Designing a minibinder against a hemerythrin-like protein

A valine set among aspartates and glutamates marks the binding site on this hemerythrin-like domain-containing protein from Pseudomonadota. The surface is mostly helical, with hydrophobic patches running between charged side chains.

Target sequence: MKKPNDAIELLIGDHKKVKAMFKEFEGLTDRSKIGKKKIADQICDALTLHTIIEEEIFYPAVREAIKDDDLMDEALVEHASAKELIAEIAGMEPGEELYDAKVTVLSEQIDHHVSEEEGTMFPKVRKTNLDLVQLGEVMQARKDESS

Starting binder, 68 residues: MKTKAEKSAEEAIELARKYPFSQDPVEYGEFLLGLAEEFRSRPGIQKKLLFQAKLFRKILKEAAKARQ

In silico complex, binder last:
């Protein structure tokens, strides 16, 4: 069992788990409504906690360390839109006309956001003096409070 | 204290939250397009809002395919 070594590894681990859940949802048939609801709710719950950890802990530290307000503001705007889709999906039942389409679009939005974080933000963070091990410990503690 | 840039990001987020959620993706997509025009001075934010508007219109495209 691999424990994340720092804040970035923790977030990348979350990204991988969510991507796997989207793939699991994608593999379900129209007849699997209970399974679809279960997986979609797991996705929404995981993304909600992930964005809380980022907005409360990771992003404020990163904004101070990299001093790139545009990058951080762009990430927050993407979070706002994702939260809208998450709230919609969480309030819906499988079989509603737009349910599967909204999950698919959420997957695409998350892929785009993750690509920007892992491809641009995280490399910049690693070039700073930010103590990513300590930050990861604070983030993990916050995740544990919500479990 | 908030910076000027943080206030601008909060304004975009706050405006998006002020719009009542609608089951109509067309209406929300059009709202996002209008919001993007207010951020010409912040082209990165503008691009994100335009991308998100496109994604919401894709919901309609997926729904239209399901009806056929």
């Amino acid at each position: 069992m691999k424990k994340p070594n720092d804040a970035i590894e923790l977030l990348i681990g979350d990204h991988k788990k969510v991507k796997a859940m989207f793939k699991e949802f994608e593999g379900l048939t129209d007849r699997s409504k209970i399974g679809k609801k279960k997986i979609a709710d797991q996705i929404c719950d995981a993304l909600t906690l992930h964005t809380i950890i980022e907005e409360e802990i990771f992003y404020p530290a990163v904004r101070e360390a990299i001093k790139d307000d545009d990058l951080m503001d762009e990430a927050l705007v993407e979070h706002a839109s994702a939260k809208e889709l998450i709230a919609e999906i969480a309030g819906m039942e499988p079989g509603e006309e737009l349910y599967d389409a909204k999950v698919t679009v959420l997957s695409e939005q998350i892929d785009h956001h993750v690509s920007e974080e892992e491809g641009t933000m995280f490399p910049k963070v690693r070039k700073t003096n930010l103590d990513l091990v300590q930050l990861g410990e604070v983030m993990q503690a916050r995740k544990d409070e919500s479990s | 204290m908030k910076t000027k840039a943080e206030k601008s990001a909060e304004e975009a987020i706050e405006l998006a939250r002020k719009y009542p959620f609608s089951q109509d993706p067309v209406e929300y997509g059009e709202f996002l397009l209008g919001l993007a025009e207010e951020f010409r001075s912040r082209p990165g934010i503008q691009k994100k809002l335009l991308f998100q508007a496109k994604l919401f219109r894709k919901i309609l495209k997926e729904a239209a395919k399901a009806r056929q």

Every structure and outcome here is computed, and none rests on a binding measurement. Each round mutates the reference, the best design so far, and its mutations are kept only if the variant ranks higher.

1. Binder residue I45, in helix 3, rests against that valine, target V77. What does I45Y do? Computed binding goes down sharply. The variant has no reliable pose, so its contacts are unknown, but a large phenol ring plausibly cannot fit where the compact isoleucine sits.

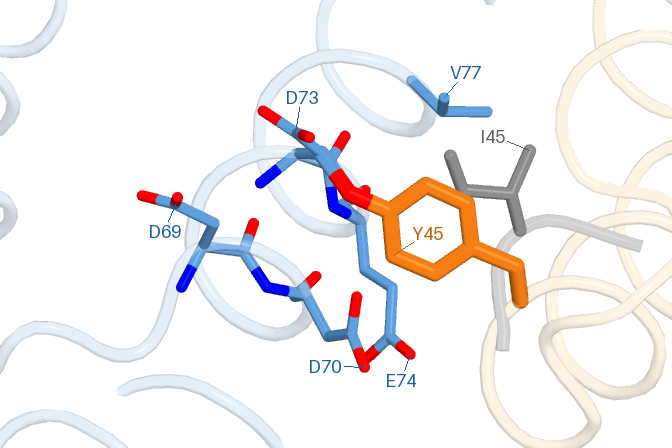
I45Y near target D73, E74 and V77, with the old side chain gray, the new one orange and target residues blue. In every panel, a dashed line is a polar contact in that particular model; only those that persist from model to model count as bonds in the text.

2. Farther along helix 3, I59 nestles against target L98, K102 and V105. How does I59A fare? It ranks lower. Alanine only grazes target A101 and V105, and binder E62 loses its contact with A101. Binder F56 now reaches V105, but apparently cannot make up for the missing hydrophobic bulk.

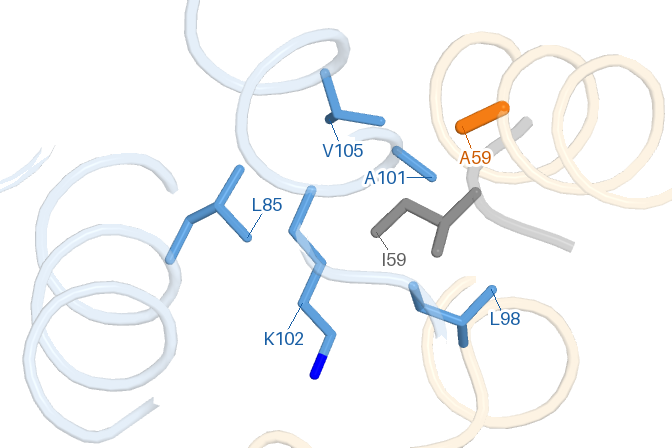
I59A with target L98, A101, K102 and V105.

3. Binder F56 lies against target L85. What happens when F56Y adds a hydroxyl? Predicted affinity rises, and this variant becomes the reference. Tyrosine keeps the L85 contact while also touching and hydrogen bonding to target E88. It probably suits this border between a hydrophobic patch and an acid because it offers something to each.

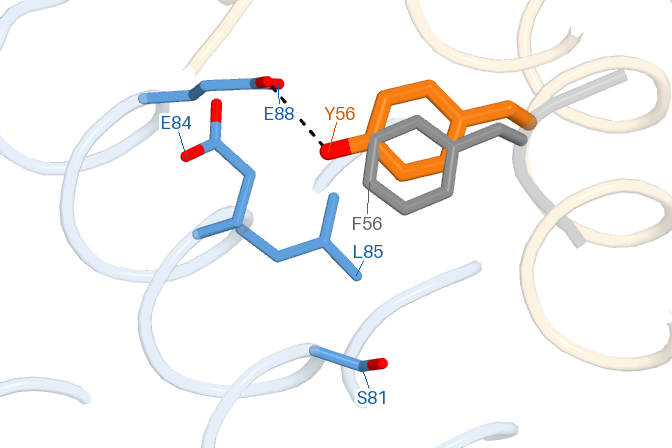
F56Y with target L85 and E88.

4. Binder Q52 sits against target S81. What comes of the hydrophobic replacement Q52L? It is predicted to destabilize the complex severely. Leucine touches target S81 and Q109, but binder I45 and L55 come away from target V77 and V105, and Y56 loses its hydrogen bond. A branched, nonpolar group between polar neighbors may shift the seating of the whole helix.

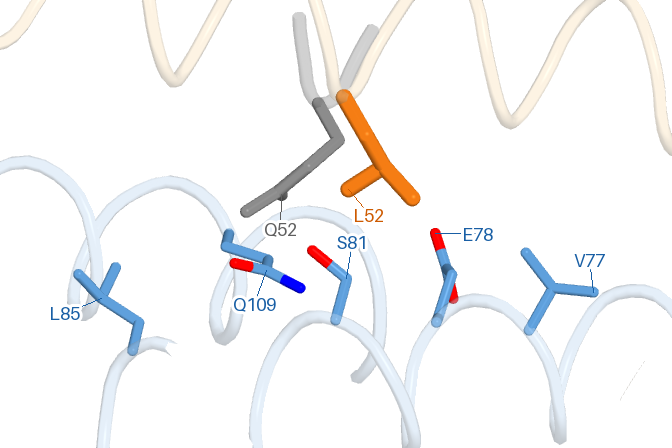
Q52L with target V77, S81 and Q109.

5. The ring of binder F51 leans on target H112. Where does F51N land? It comes out behind in the prediction. Asparagine finds no lasting partner, which suggests that it is too short and polar to cover the histidine.

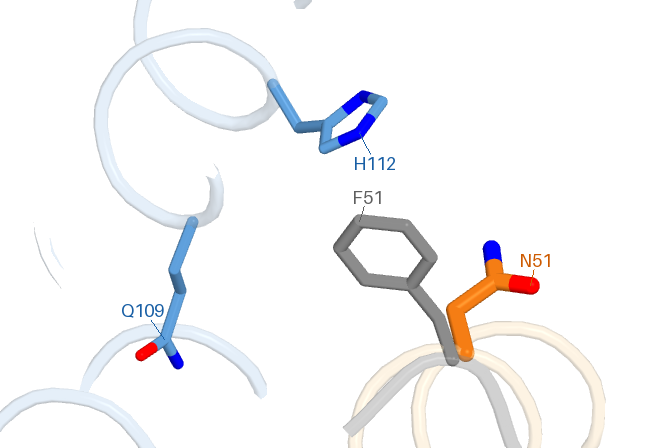
F51N with target Q109 and H112.

6. Binder E62 touches target A101 and T104, close to the like charge of target E108. Does neutralizing it with E62Q matter? Computed binding holds about level, so glutamate stays. Glutamine keeps the same packing, and the repulsion it removes seems to cost little.

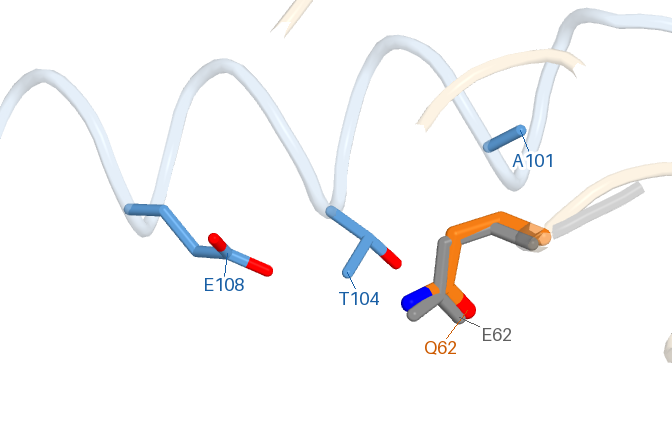
E62Q with target A101, T104 and E108.

7. Back at binder I45, the contact with target V77 is surrounded by acids. How does a positive charge, I45K, do here? Predicted affinity falls steeply, and no dependable pose emerges. Taken with the tyrosine result, this suggests a need for a compact hydrophobic side chain, whatever charges lie nearby.

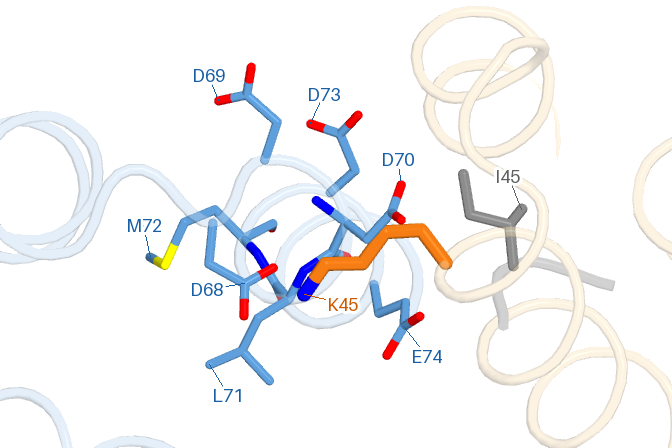
I45K laid onto the earlier design's pose, near target D70, D73 and E74.

8. Binder L49 only brushes target V77. What changes with its isomer, L49I? The ranking hardly moves, and leucine is retained. Isoleucine meets V77 just as lightly, while binder K48 picks up a contact there. So glancing a touch is probably insensitive to where the side chain branches.

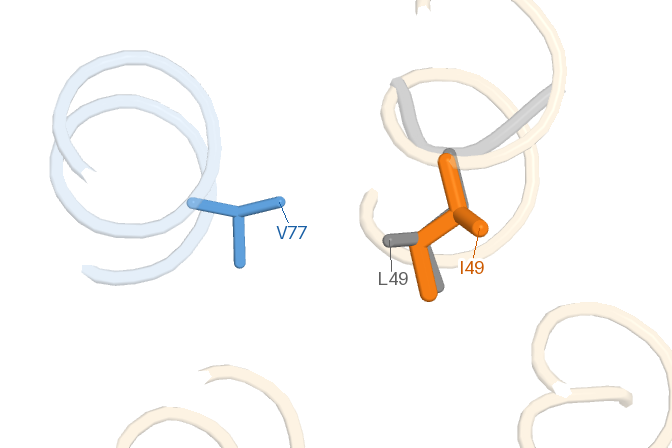
L49I with target V77.

9. Binder L55 covers target V105 and Q109. What is the effect of the larger L55Y? Computed binding goes down. Tyrosine keeps those partners and adds target E108, but its neighbor Y56 stops packing against target E88. The ring may gain its surface by disturbing the fit next door.

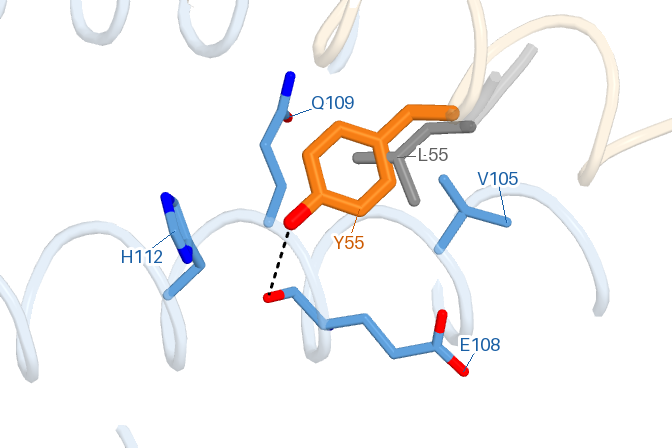
L55Y with target V105, E108 and Q109.

10. From a binder loop, R42 forms salt bridges with target D70 and D73. What follows from R42D? The variant ranks far lower. It cannot be placed on the target with confidence, most likely because aspartate turns an attraction to these acids into a repulsion.

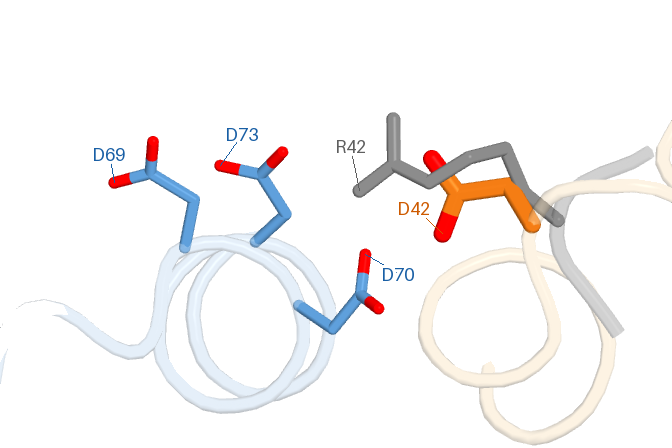
R42D laid onto the earlier design's pose, near target D69, D70 and D73.

11. Near the binder's N terminus, A5 has no consistent target contact in the reference. Does A5S register? It comes out ahead in the prediction and is carried forward. Serine has no steady partner either, although binder K48 now meets target V77 and binder F51 meets target Q109. The effect may be indirect, since local contacts do not explain it.

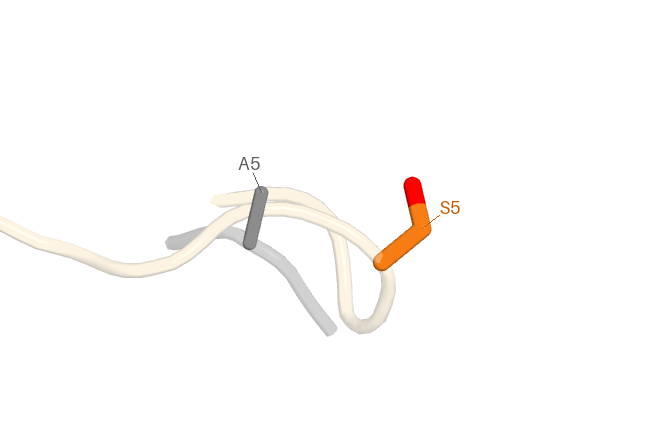
A5S, with the old binder laid onto the new pose and no target residue near enough to draw.

12. In helix 1, binder A12 also stands clear of the target. What does the bulk of A12W bring? Predicted affinity is essentially unchanged, so alanine remains. Tryptophan finds no stable contact. Binder E10 and R17 gain packing while A9, I13 and K48 lose some, perhaps an even trade.

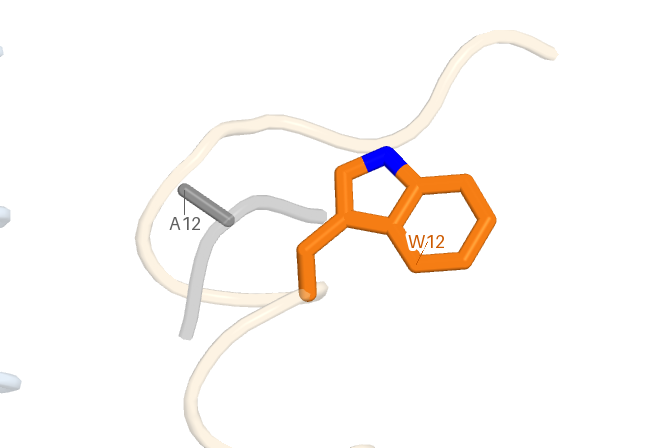
A12W, with the old binder laid onto the new pose and no target residue within drawing range.

13. Binder A16 has no regular partner, F21 lies on target E84 and E88, and Q52 touches and hydrogen bonds to target S81. How do A16I, F21R and Q52S fare together? They are predicted to stabilize the complex, and all three enter the reference. I16 reaches target A80 and E84, R21 forms a salt bridge with E84 while still touching E88, and S52 hydrogen bonds to target S81 and Q109. Added packing, complementary charge and a small polar side chain could each help, but no variant separates their contributions.

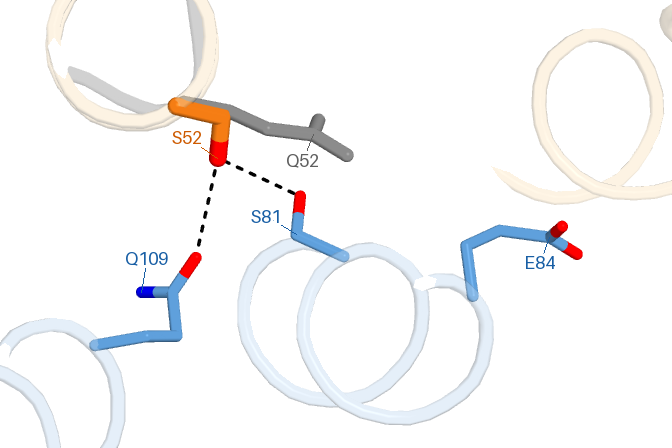
Q52S with target S81, E84 and Q109.

14. Binder F51 still rests on target H112. What about F51Y? It ranks about level and is not kept. Tyrosine preserves the histidine contact, and its hydroxyl appears to add nothing. Elsewhere, binder S52 loses its hydrogen bond to target Q109 and Y56 its contact with target L85, while binder E62 is no longer close to target E108.

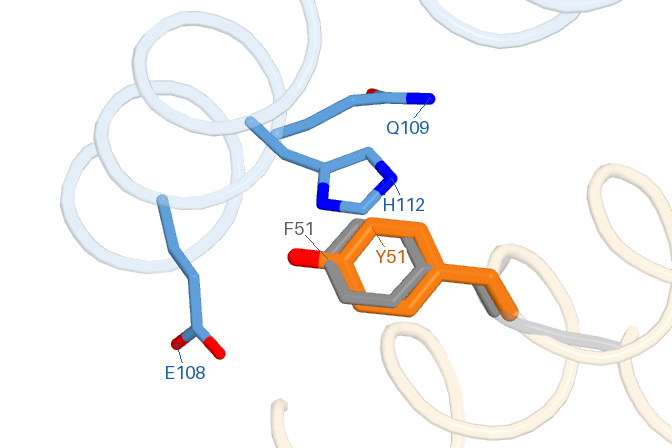
F51Y with target E108, Q109 and H112.

15. Binder L55 now touches target V105, E108 and Q109. How does L55I compare? Computed binding is much the same, and leucine stays. Isoleucine holds the same partners, with binder F51 gaining target Q109 and binder L60 losing target L98. This position seems to accept either medium aliphatic side chain more readily than tyrosine.

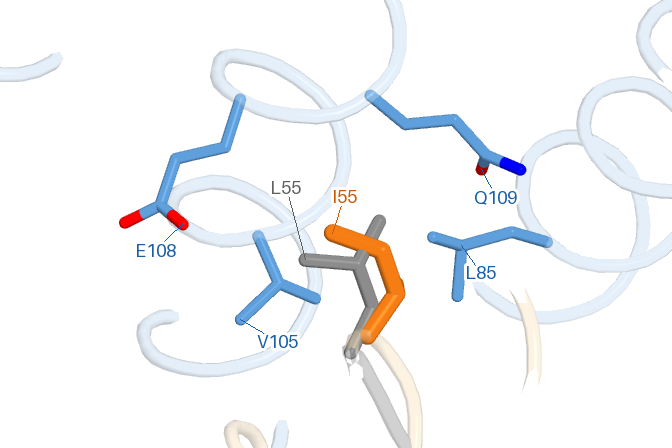
L55I with target V105, E108 and Q109.

16. What if F51L replaces the binder's ring on target H112 with an aliphatic group? Predicted affinity barely shifts, leaving phenylalanine in place. Leucine still covers H112, and binder R21 gains a contact with target A87. Given the asparagine and tyrosine results, enough nonpolar surface to reach the histidine probably matters more than aromaticity.

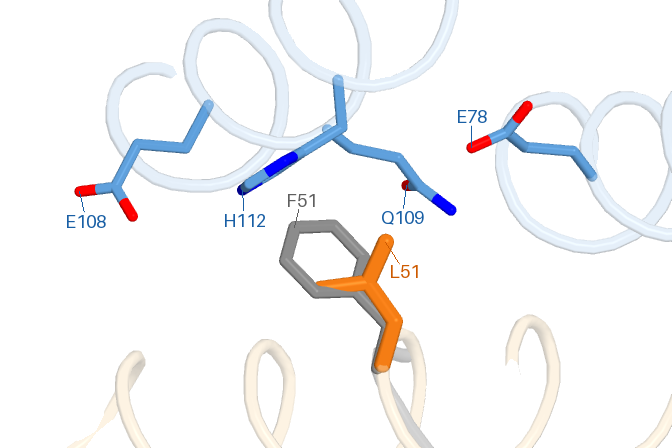
F51L with target E78, E108, Q109 and H112.

The best design overall comes from round 13 and carries A5S, A16I, F21R, Q52S and F56Y. It ranks far higher than the start, and its interface is predicted with confidence.

Final sequence: MKTKSEKSAEEAIELIRKYPRSQDPVEYGEFLLGLAEEFRSRPGIQKKLLFSAKLYRKILKEAAKARQ

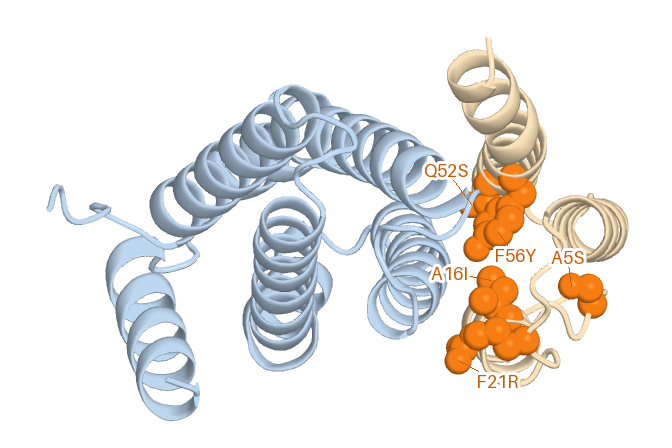
The final complex, with the target pale blue, the binder pale orange and side chains that differ from the start as orange spheres.

What, then, does this target want from a binder? The predictions favor a hydrophobic stripe along helix 3: compact I45 on target V77, leucine or isoleucine at 55 on target V105, and full-sized I59 among target L98, K102 and V105. Binder position 51 can cover target H112 with phenylalanine, tyrosine or leucine. Beside the stripe, they favor tyrosine at 56, spanning target L85 and E88, and a polar residue at 52 facing target S81.

Positive binder residues meet the acidic rim, notably R42 at target D70 and D73. Binder R21, K48, K58 and R67 also form modelled salt bridges, though these, like the packing of I16, are not tested singly. The predictions argue against tyrosine or lysine at binder position 45, an acid at 42 and leucine at 52 above all, and also against alanine at 59, asparagine at 51 and tyrosine at 55.